Designing a nanobody against an EVE domain-containing protein

The target, an EVE domain-containing protein: MPNYWLLKTEPTVYSFADLVREGRTVWDGVSNNVALKHMREMRSGDEALIYHTGDERQAVGLAQVVSDPYPDPKQSDPRLIVVDVVPLRALPHPVSLNDIKADPFFADFALVRQGRLSVVPVSAAQWERLLAMAEGRG

The starting nanobody, numbered sequentially rather than by an antibody scheme: QVQLVESGGGLVQPGGSLRLSCAASGFSLSDHNMIWVRQAPGKGPEWIAYIKPSGKIARDDSTKGRFTISRDNAKNTLYLQMTSLKPEDTALYYCARAGKAGDYEGYRGPGTQVTVSS

Predicted starting complex, target first:
């Protein structure tokens, strides 16, 4: 079974639309130690929600991790880990942070409890419910 | 080793100008989204301007167009041109790398202090 993740980005810097246009990118800029621990746990085939921060604060698209974690070749510090991602599809309905916070199911979800964490582990149950919300069923 | 070092801050009178510099080493500025951020005492960090690898910029409206980000790729140096400075601009100014993860606190410099006072 793949693991599931949520990856935060500021959309005025890098958006899901930018990812779709590029077709593949190196997911970089992770420096928080907890987030780097999560990056090291990623494997090729894992799936991720792309989450837009700032004024949007919503999950907007699906991506797939297509590499194992590796040191950023543009960095001299080997602790700075990256993965490659490709876009899968836009969500039919973006899933807002407000809607997630209003649902008691997500009370212990790291997106809710750790607002500064940019790489968020998502359980299989959380993933299923987020995707149902994106389809307008949650 | 990735390093960012800011300079050019100091004490300036209201209405004055300063040019802040951010010297980068261990990576190429042109490969990353770069951002200027300020933090006033007792306040959280406030982004000011960023520049993409393409050279496209964006600025926060709070500075009313008084601050302009630029870079010199040959010198691997980022700049913030500040004009018409006001006491409310008093803060620690630092540059940072704004990667896709949006981790502003990751790779940043120690900052340069700007104090605007009569």
């Amino acid at each position: 079974m793949p693991n599931y993740w949520l990856l935060k980005t500021e959309p005025t810097v890098y958006s899901f639309a930018d990812l779709v246009r590029e077709g593949r990118t190196v997911w970089d800029g992770v420096s928080n130690n907890v987030a780097l621990k999560h990056m090291r746990e990623m494997r090729s085939g894992d799936e991720a929600l792309i989450y837009h921060t700032g004024d949007e604060r919503q999950a907007v698209g699906l991506a797939q991790v297509v590499s194992d974690p590796y040191p950023d070749p543009k960095q001299s510090d080997p602790r700075l880990i990256v993965v490659d991602v490709v876009p899968l599809r836009a969500l039919p309905h973006p899933v807002s942070l407000n809607d997630i916070k209003a649902d008691p199911f997500f009370a212990d979800f790291a997106l809710v409890r750790q607002g500064r964490l940019s790489v968020v582990p998502v359980s299989a149950a959380q993933w299923e419910r987020l995707l149902a919300m994106a389809e307008g069923r949650g | 080793q990735v390093q960012l070092v800011e300079s050019g801050g100091g004490l300036v009178q209201p209405g004055g100008s300063l040019r802040l510099s951010c010297a980068a080493s261990g990576f190429s500025l042109s490969d990353h989204n770069m951002i200027w951020v300020r933090q006033a005492p007792g306040k959280g960090p406030e982004w000011i301007a960023y520049i993409k690898p393409s050279g496209k910029i964006a600025r926060d409206d709070s500075t009313k167009g008084r601050f302009t980000i630029s870079r010199d790729n040959a010198k691997n140096t980022l700049y913030l041109q500040m004009t018409s400075l006001k006491p409310e601009d008093t803060a620690l100014y630092y540059c940072a790398r704004a990667g896709k993860a949006g981790d502003y606190e990751g790779y940043r410099g120690p900052g340069t202090q700007v104090t605007v006072s009569s």

All structures and outcomes here are computed predictions, not measurements.

Design 1. How does predicted affinity change with the binder replacement K to L at position 100, in CDR3?

Result: Predicted affinity falls. K100 forms a salt bridge with target D28, hydrogen bonds to T9, T25, V26 and D28, and rests against Y14, T25 and W27. Leucine lacks the charged tip, a plausible cause, but its placement is too uncertain to interpret. The starting nanobody remains the reference, the best design so far.

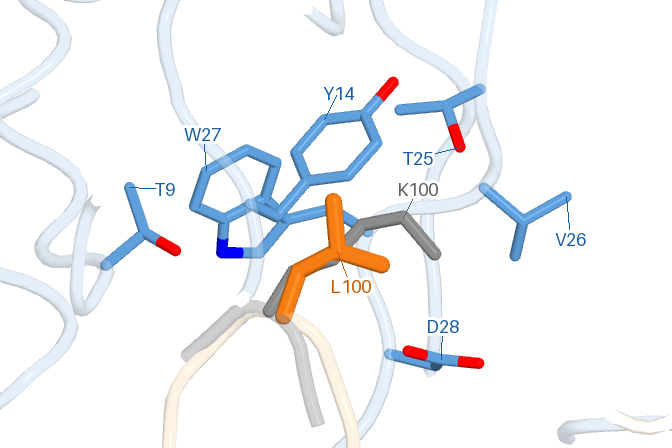
K to L at position 100, with the old side chain gray, the new one orange, and target T9, Y14, T25, V26, W27 and D28 blue. In every panel, a dashed line is a polar contact in that particular model; the text follows the consensus of the predictions, so the two can differ.

Design 2. Would K to Y at position 100 make the binder better?

Result: Probably not; it looks worse in the prediction. Tyrosine could in principle lie against target Y14 and W27, but it cannot reproduce lysine's salt bridge with D28. No dependable binding arrangement emerges, and lysine stays.

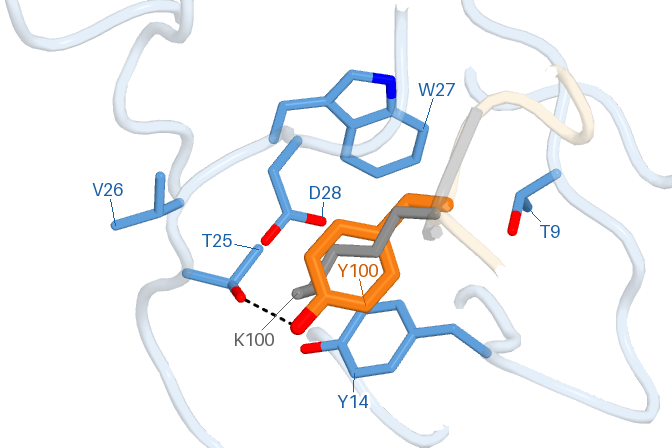
K to Y at position 100, near target Y14, T25, W27 and D28.

Design 3. What verdict would you give H to Q at position 32, in CDR1?

Result: Favourable; predicted binding goes up greatly. Histidine and glutamine both merely graze target K74, so direct contacts do not explain the gain. Elsewhere, binder R97 gains salt bridges with target D28 and D72 and settles against K74. Perhaps the flexible glutamine accommodates this better than a ring does. This design becomes the reference.

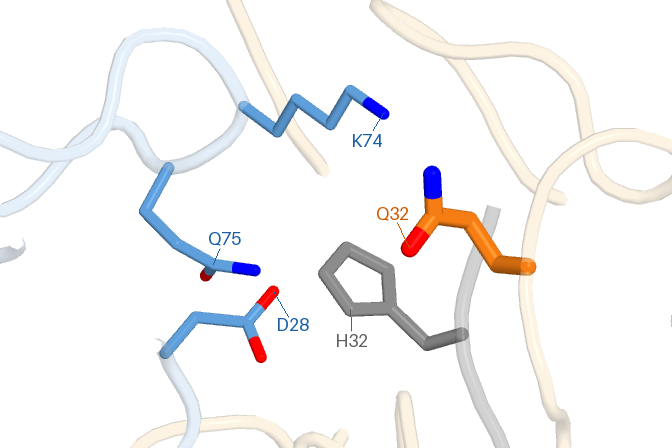
H to Q at position 32, with target D28, K74 and Q75.

Design 4. Does A to S at position 58, in CDR2, reduce the binder's hold on the target?

Result: No, the predicted hold is about the same. Neither residue makes lasting contact with the target, so the added hydroxyl apparently has no partner there. The replacement is not kept.

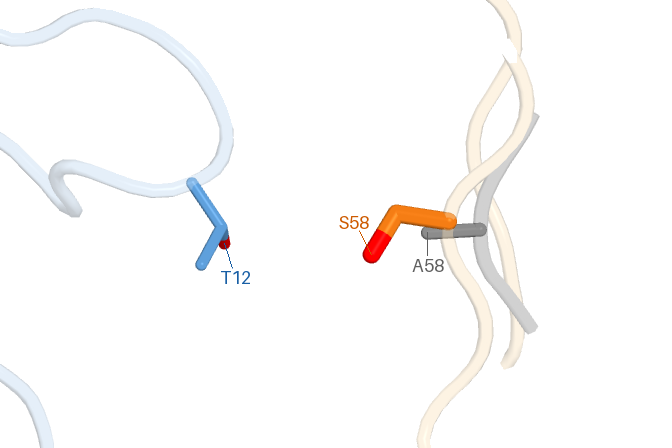
A to S at position 58, with target T12.

Design 5. How does Y to N at position 107, in CDR3, look for binding?

Result: Poor; predicted binding deteriorates sharply. In the reference, Y107 hydrogen bonds to the target backbone at G29 and V30 and lies against those residues, S31, Q75 and L80. Asparagine only brushes Q75, and binder R97 loses its salt bridges. The short amide probably cannot span the surface that the ring covers, and tyrosine stays.

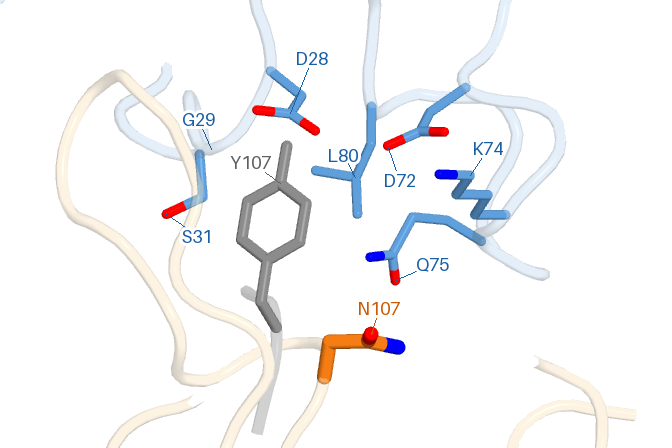
Y to N at position 107, among target G29, S31, Q75 and L80.

Design 6. What happens to predicted affinity with K to V at position 100?

Result: Predicted affinity falls steeply. Valine preserves the backbone hydrogen bonds to target T9 and D28 and the packing against Y14 and W27. It gives up the bonds to T25 and V26 and the D28 salt bridge, and binder R97 loses its salt bridges too. Hydrophobic contact alone seems insufficient here, and the reference keeps lysine.

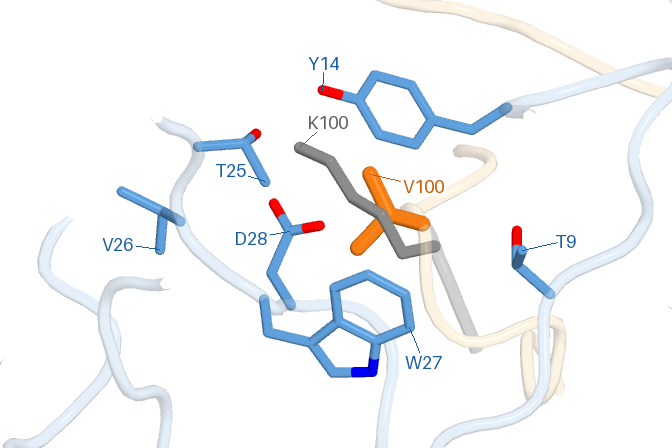
K to V at position 100, with target T9, Y14, W27 and D28.

Design 7. Would R to T at position 97, in CDR3, improve the binder?

Result: Probably not; modelled binding looks worse. Arginine pairs with target D28 and D72 and leans on K74, whereas threonine, short and neutral, makes no sustained contact. The binder shifts, and the backbone bonds from its D103 and G106 to target S31 disappear. New contacts, including a hydrogen bond from binder Q32 to target K74, apparently do not compensate. Arginine stays.

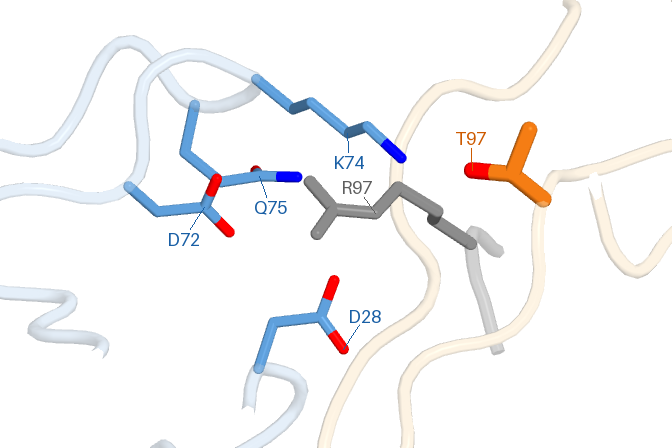
R to T at position 97, with target D28, D72, K74 and Q75.

Design 8. What is your verdict on G to L at position 106, in CDR3?

Result: Unfavourable; predicted binding goes down. Glycine's backbone hydrogen bond to target S31 gives way to leucine packing against S31 and L80. Binder D103 also loses its backbone bond to S31, and binder R97 lets go of target D28 and K74. The added packing seems to cost more than it supplies, and glycine stays.

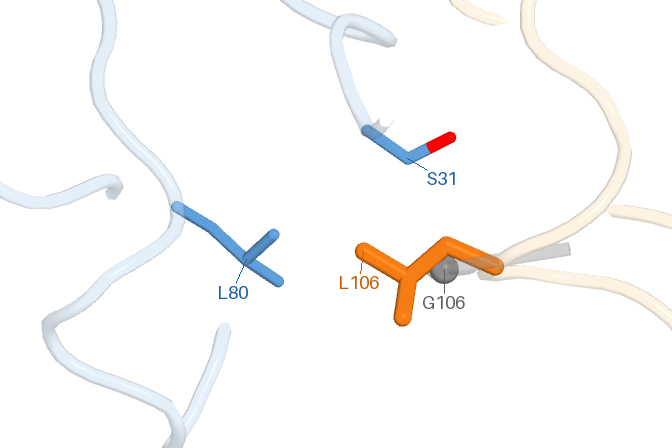
G to L at position 106, beside target S31 and L80.

Design 9. Does R to K at position 97 loosen the binder's hold?

Result: Yes, the predicted hold is greatly reduced. Lysine keeps the positive charge but forms no salt bridge, only skimming target D72, K74 and Q75. As with threonine, binder D103 and G106 lose their backbone bonds to target S31. Arginine's reach and broad guanidinium group may matter more than charge alone. The reference is unchanged.

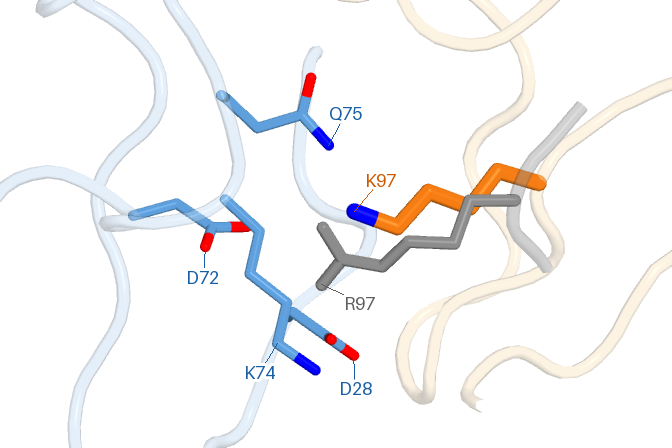
R to K at position 97, with target D28, D72, K74 and Q75.

Design 10. How does Q to Y at position 32 look for binding?

Result: Poor; computed binding deteriorates badly. Where glutamine hardly meets target K74, tyrosine presses against it and hydrogen bonds to its backbone. However, binder R97 loses the contacts it gained in design 3. Histidine and tyrosine together suggest that a ring here interferes with R97, so a local gain can be a net loss. Glutamine stays.

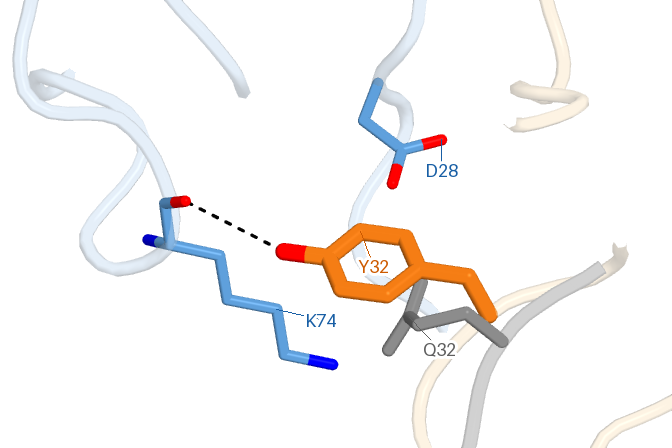
Q to Y at position 32, with target D28 and K74.

Design 11. How does predicted affinity respond to G to N at position 102, in CDR3?

Result: Predicted affinity falls. Glycine lightly touches target G29, and asparagine adds only glancing contacts with T9, E10 and V13. Meanwhile, binder Y107 loses its hydrogen bond and packing with target V30. A side chain here may disturb the loop's shape, and the replacement is dropped.

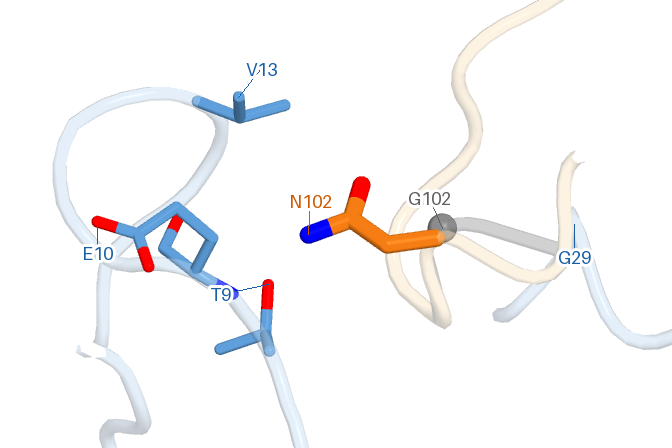
G to N at position 102, near target T9, E10, V13 and G29.

Design 12. Would G to A at position 106 make a better binder?

Result: Probably not; the prediction looks far worse. The backbone at this position now bonds to target Q75 instead of S31. Binder D103 loses its own backbone bond to S31, binder Y107 leaves target V30, and binder R97 comes close to the like-charged target K74. Even a methyl group appears to rearrange the loop, and glycine stays.

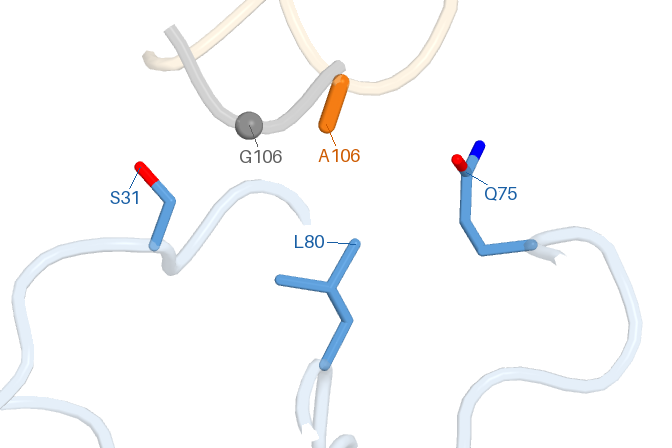
G to A at position 106, with target S31, Q75 and L80.

Design 13. What verdict does G to T at position 106 deserve?

Result: Unfavourable; predicted binding goes down sharply. The complex cannot be modelled reliably, so the fate of the bond to target S31 is unknown. Since bulky leucine does less harm than alanine or threonine, glycine's backbone freedom is a likelier explanation than size alone. The reference stands.

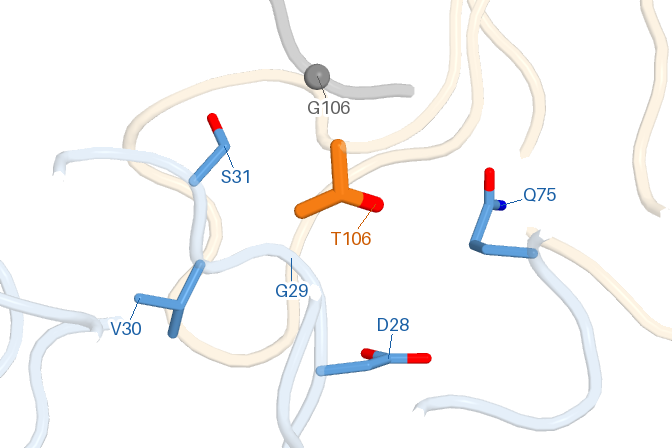
G to T at position 106, laid onto the reference pose, with target D28, G29, V30, S31 and Q75.

Design 14. Does K to N at position 100 weaken the hold on the target?

Result: Yes, the expected hold is much reduced. There is no trustworthy pose to inspect, but asparagine is short and uncharged, so it probably cannot match lysine's packing along target Y14 and W27 or its pairing with D28. Polarity alone seems no substitute, and lysine stays.

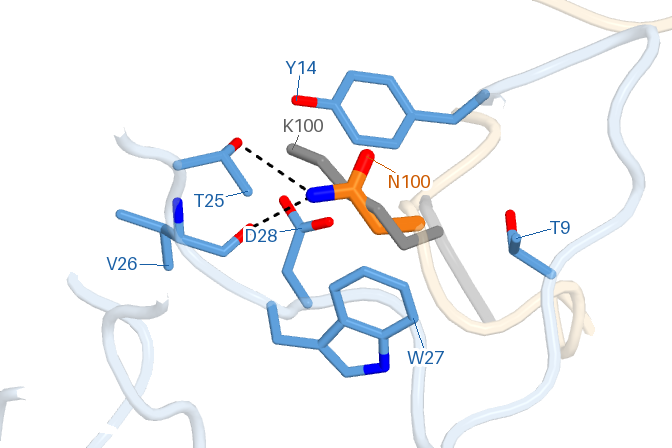
K to N at position 100, with target Y14, T25, W27 and D28.

Design 15. How does A to W at position 101, in CDR3, look for binding?

Result: Poor; predicted binding deteriorates severely. Alanine sits against target G29 and V30 while its backbone hydrogen bonds to that of D28. Such a close approach probably leaves no room for an indole ring, though the variant's placement is too uncertain to confirm this. Alanine stays.

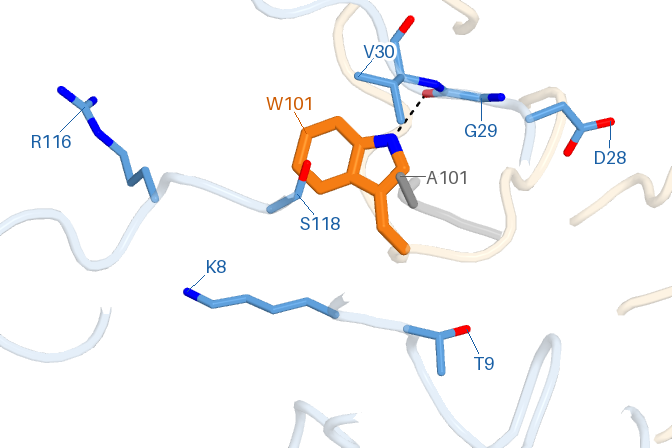
A to W at position 101, among target K8, T9, D28, G29 and V30.

Design 16. What change in predicted affinity follows D to V at position 103, in CDR3?

Result: Predicted affinity rises greatly. Aspartate hydrogen bonds with target G29, S31 and N32 and lies against V30 and S31, while valine only grazes S31. Binder Q32 gains hydrogen bonds to target Q75 and the backbone of K74. Binder R97 trades its salt bridges and K74 packing for a hydrogen bond to Q75. These contacts do not readily explain so large a gain. One possibility is that valine avoids the cost of stripping water from a carboxylate that has no salt-bridge partner on the target. This design becomes the reference.

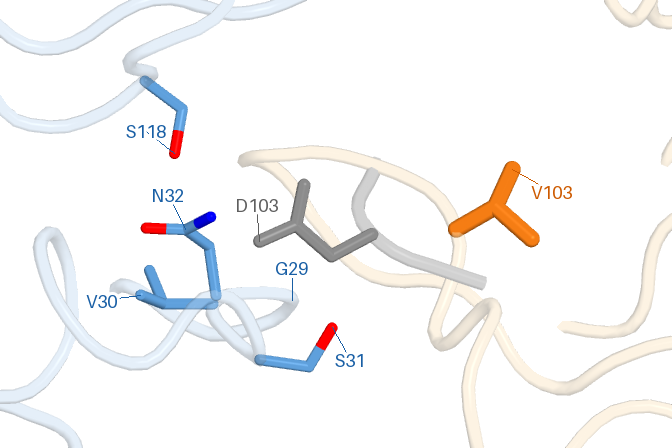
D to V at position 103, with target G29, V30, S31 and N32.

The best design overall combines H to Q at position 32 with D to V at position 103. Its interface is modelled with confidence, and it is predicted to bind far better than the starting nanobody.

Its sequence: QVQLVESGGGLVQPGGSLRLSCAASGFSLSDQNMIWVRQAPGKGPEWIAYIKPSGKIARDDSTKGRFTISRDNAKNTLYLQMTSLKPEDTALYYCARAGKAGVYEGYRGPGTQVTVSS

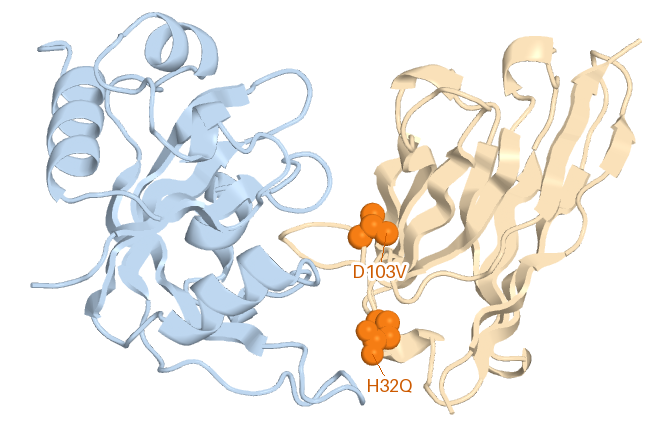
The whole final complex, with the target pale blue, the binder pale orange, and the side chains that differ from the start as orange spheres.

The predictions favour a binder whose CDR3 lies closely along the target from T25 to S31. Binder K100 appears to be the anchor, with a long hydrocarbon stem suited to target Y14 and W27 and a positive tip for D28. Beside it, a small A101 pairs its backbone with that of target D28. Binder Y104 and Y107 cover target L80, with Y104 also bonding to the backbone of G29, while binder W47 and Y50 rest on target T12 and V13, respectively. Of these aromatic positions, only 107 is tested.

Near target K74 and Q75, the predictions favour glutamine at binder position 32 and arginine at 97, although the best design does without arginine's salt bridges. They also prefer valine to aspartate at 103, despite its sparser contacts. They disfavour the neutral residues tried at 100, rings at 32, shorter side chains at 97 or 107, a bulky residue at 101, and giving up glycine at 102 or 106.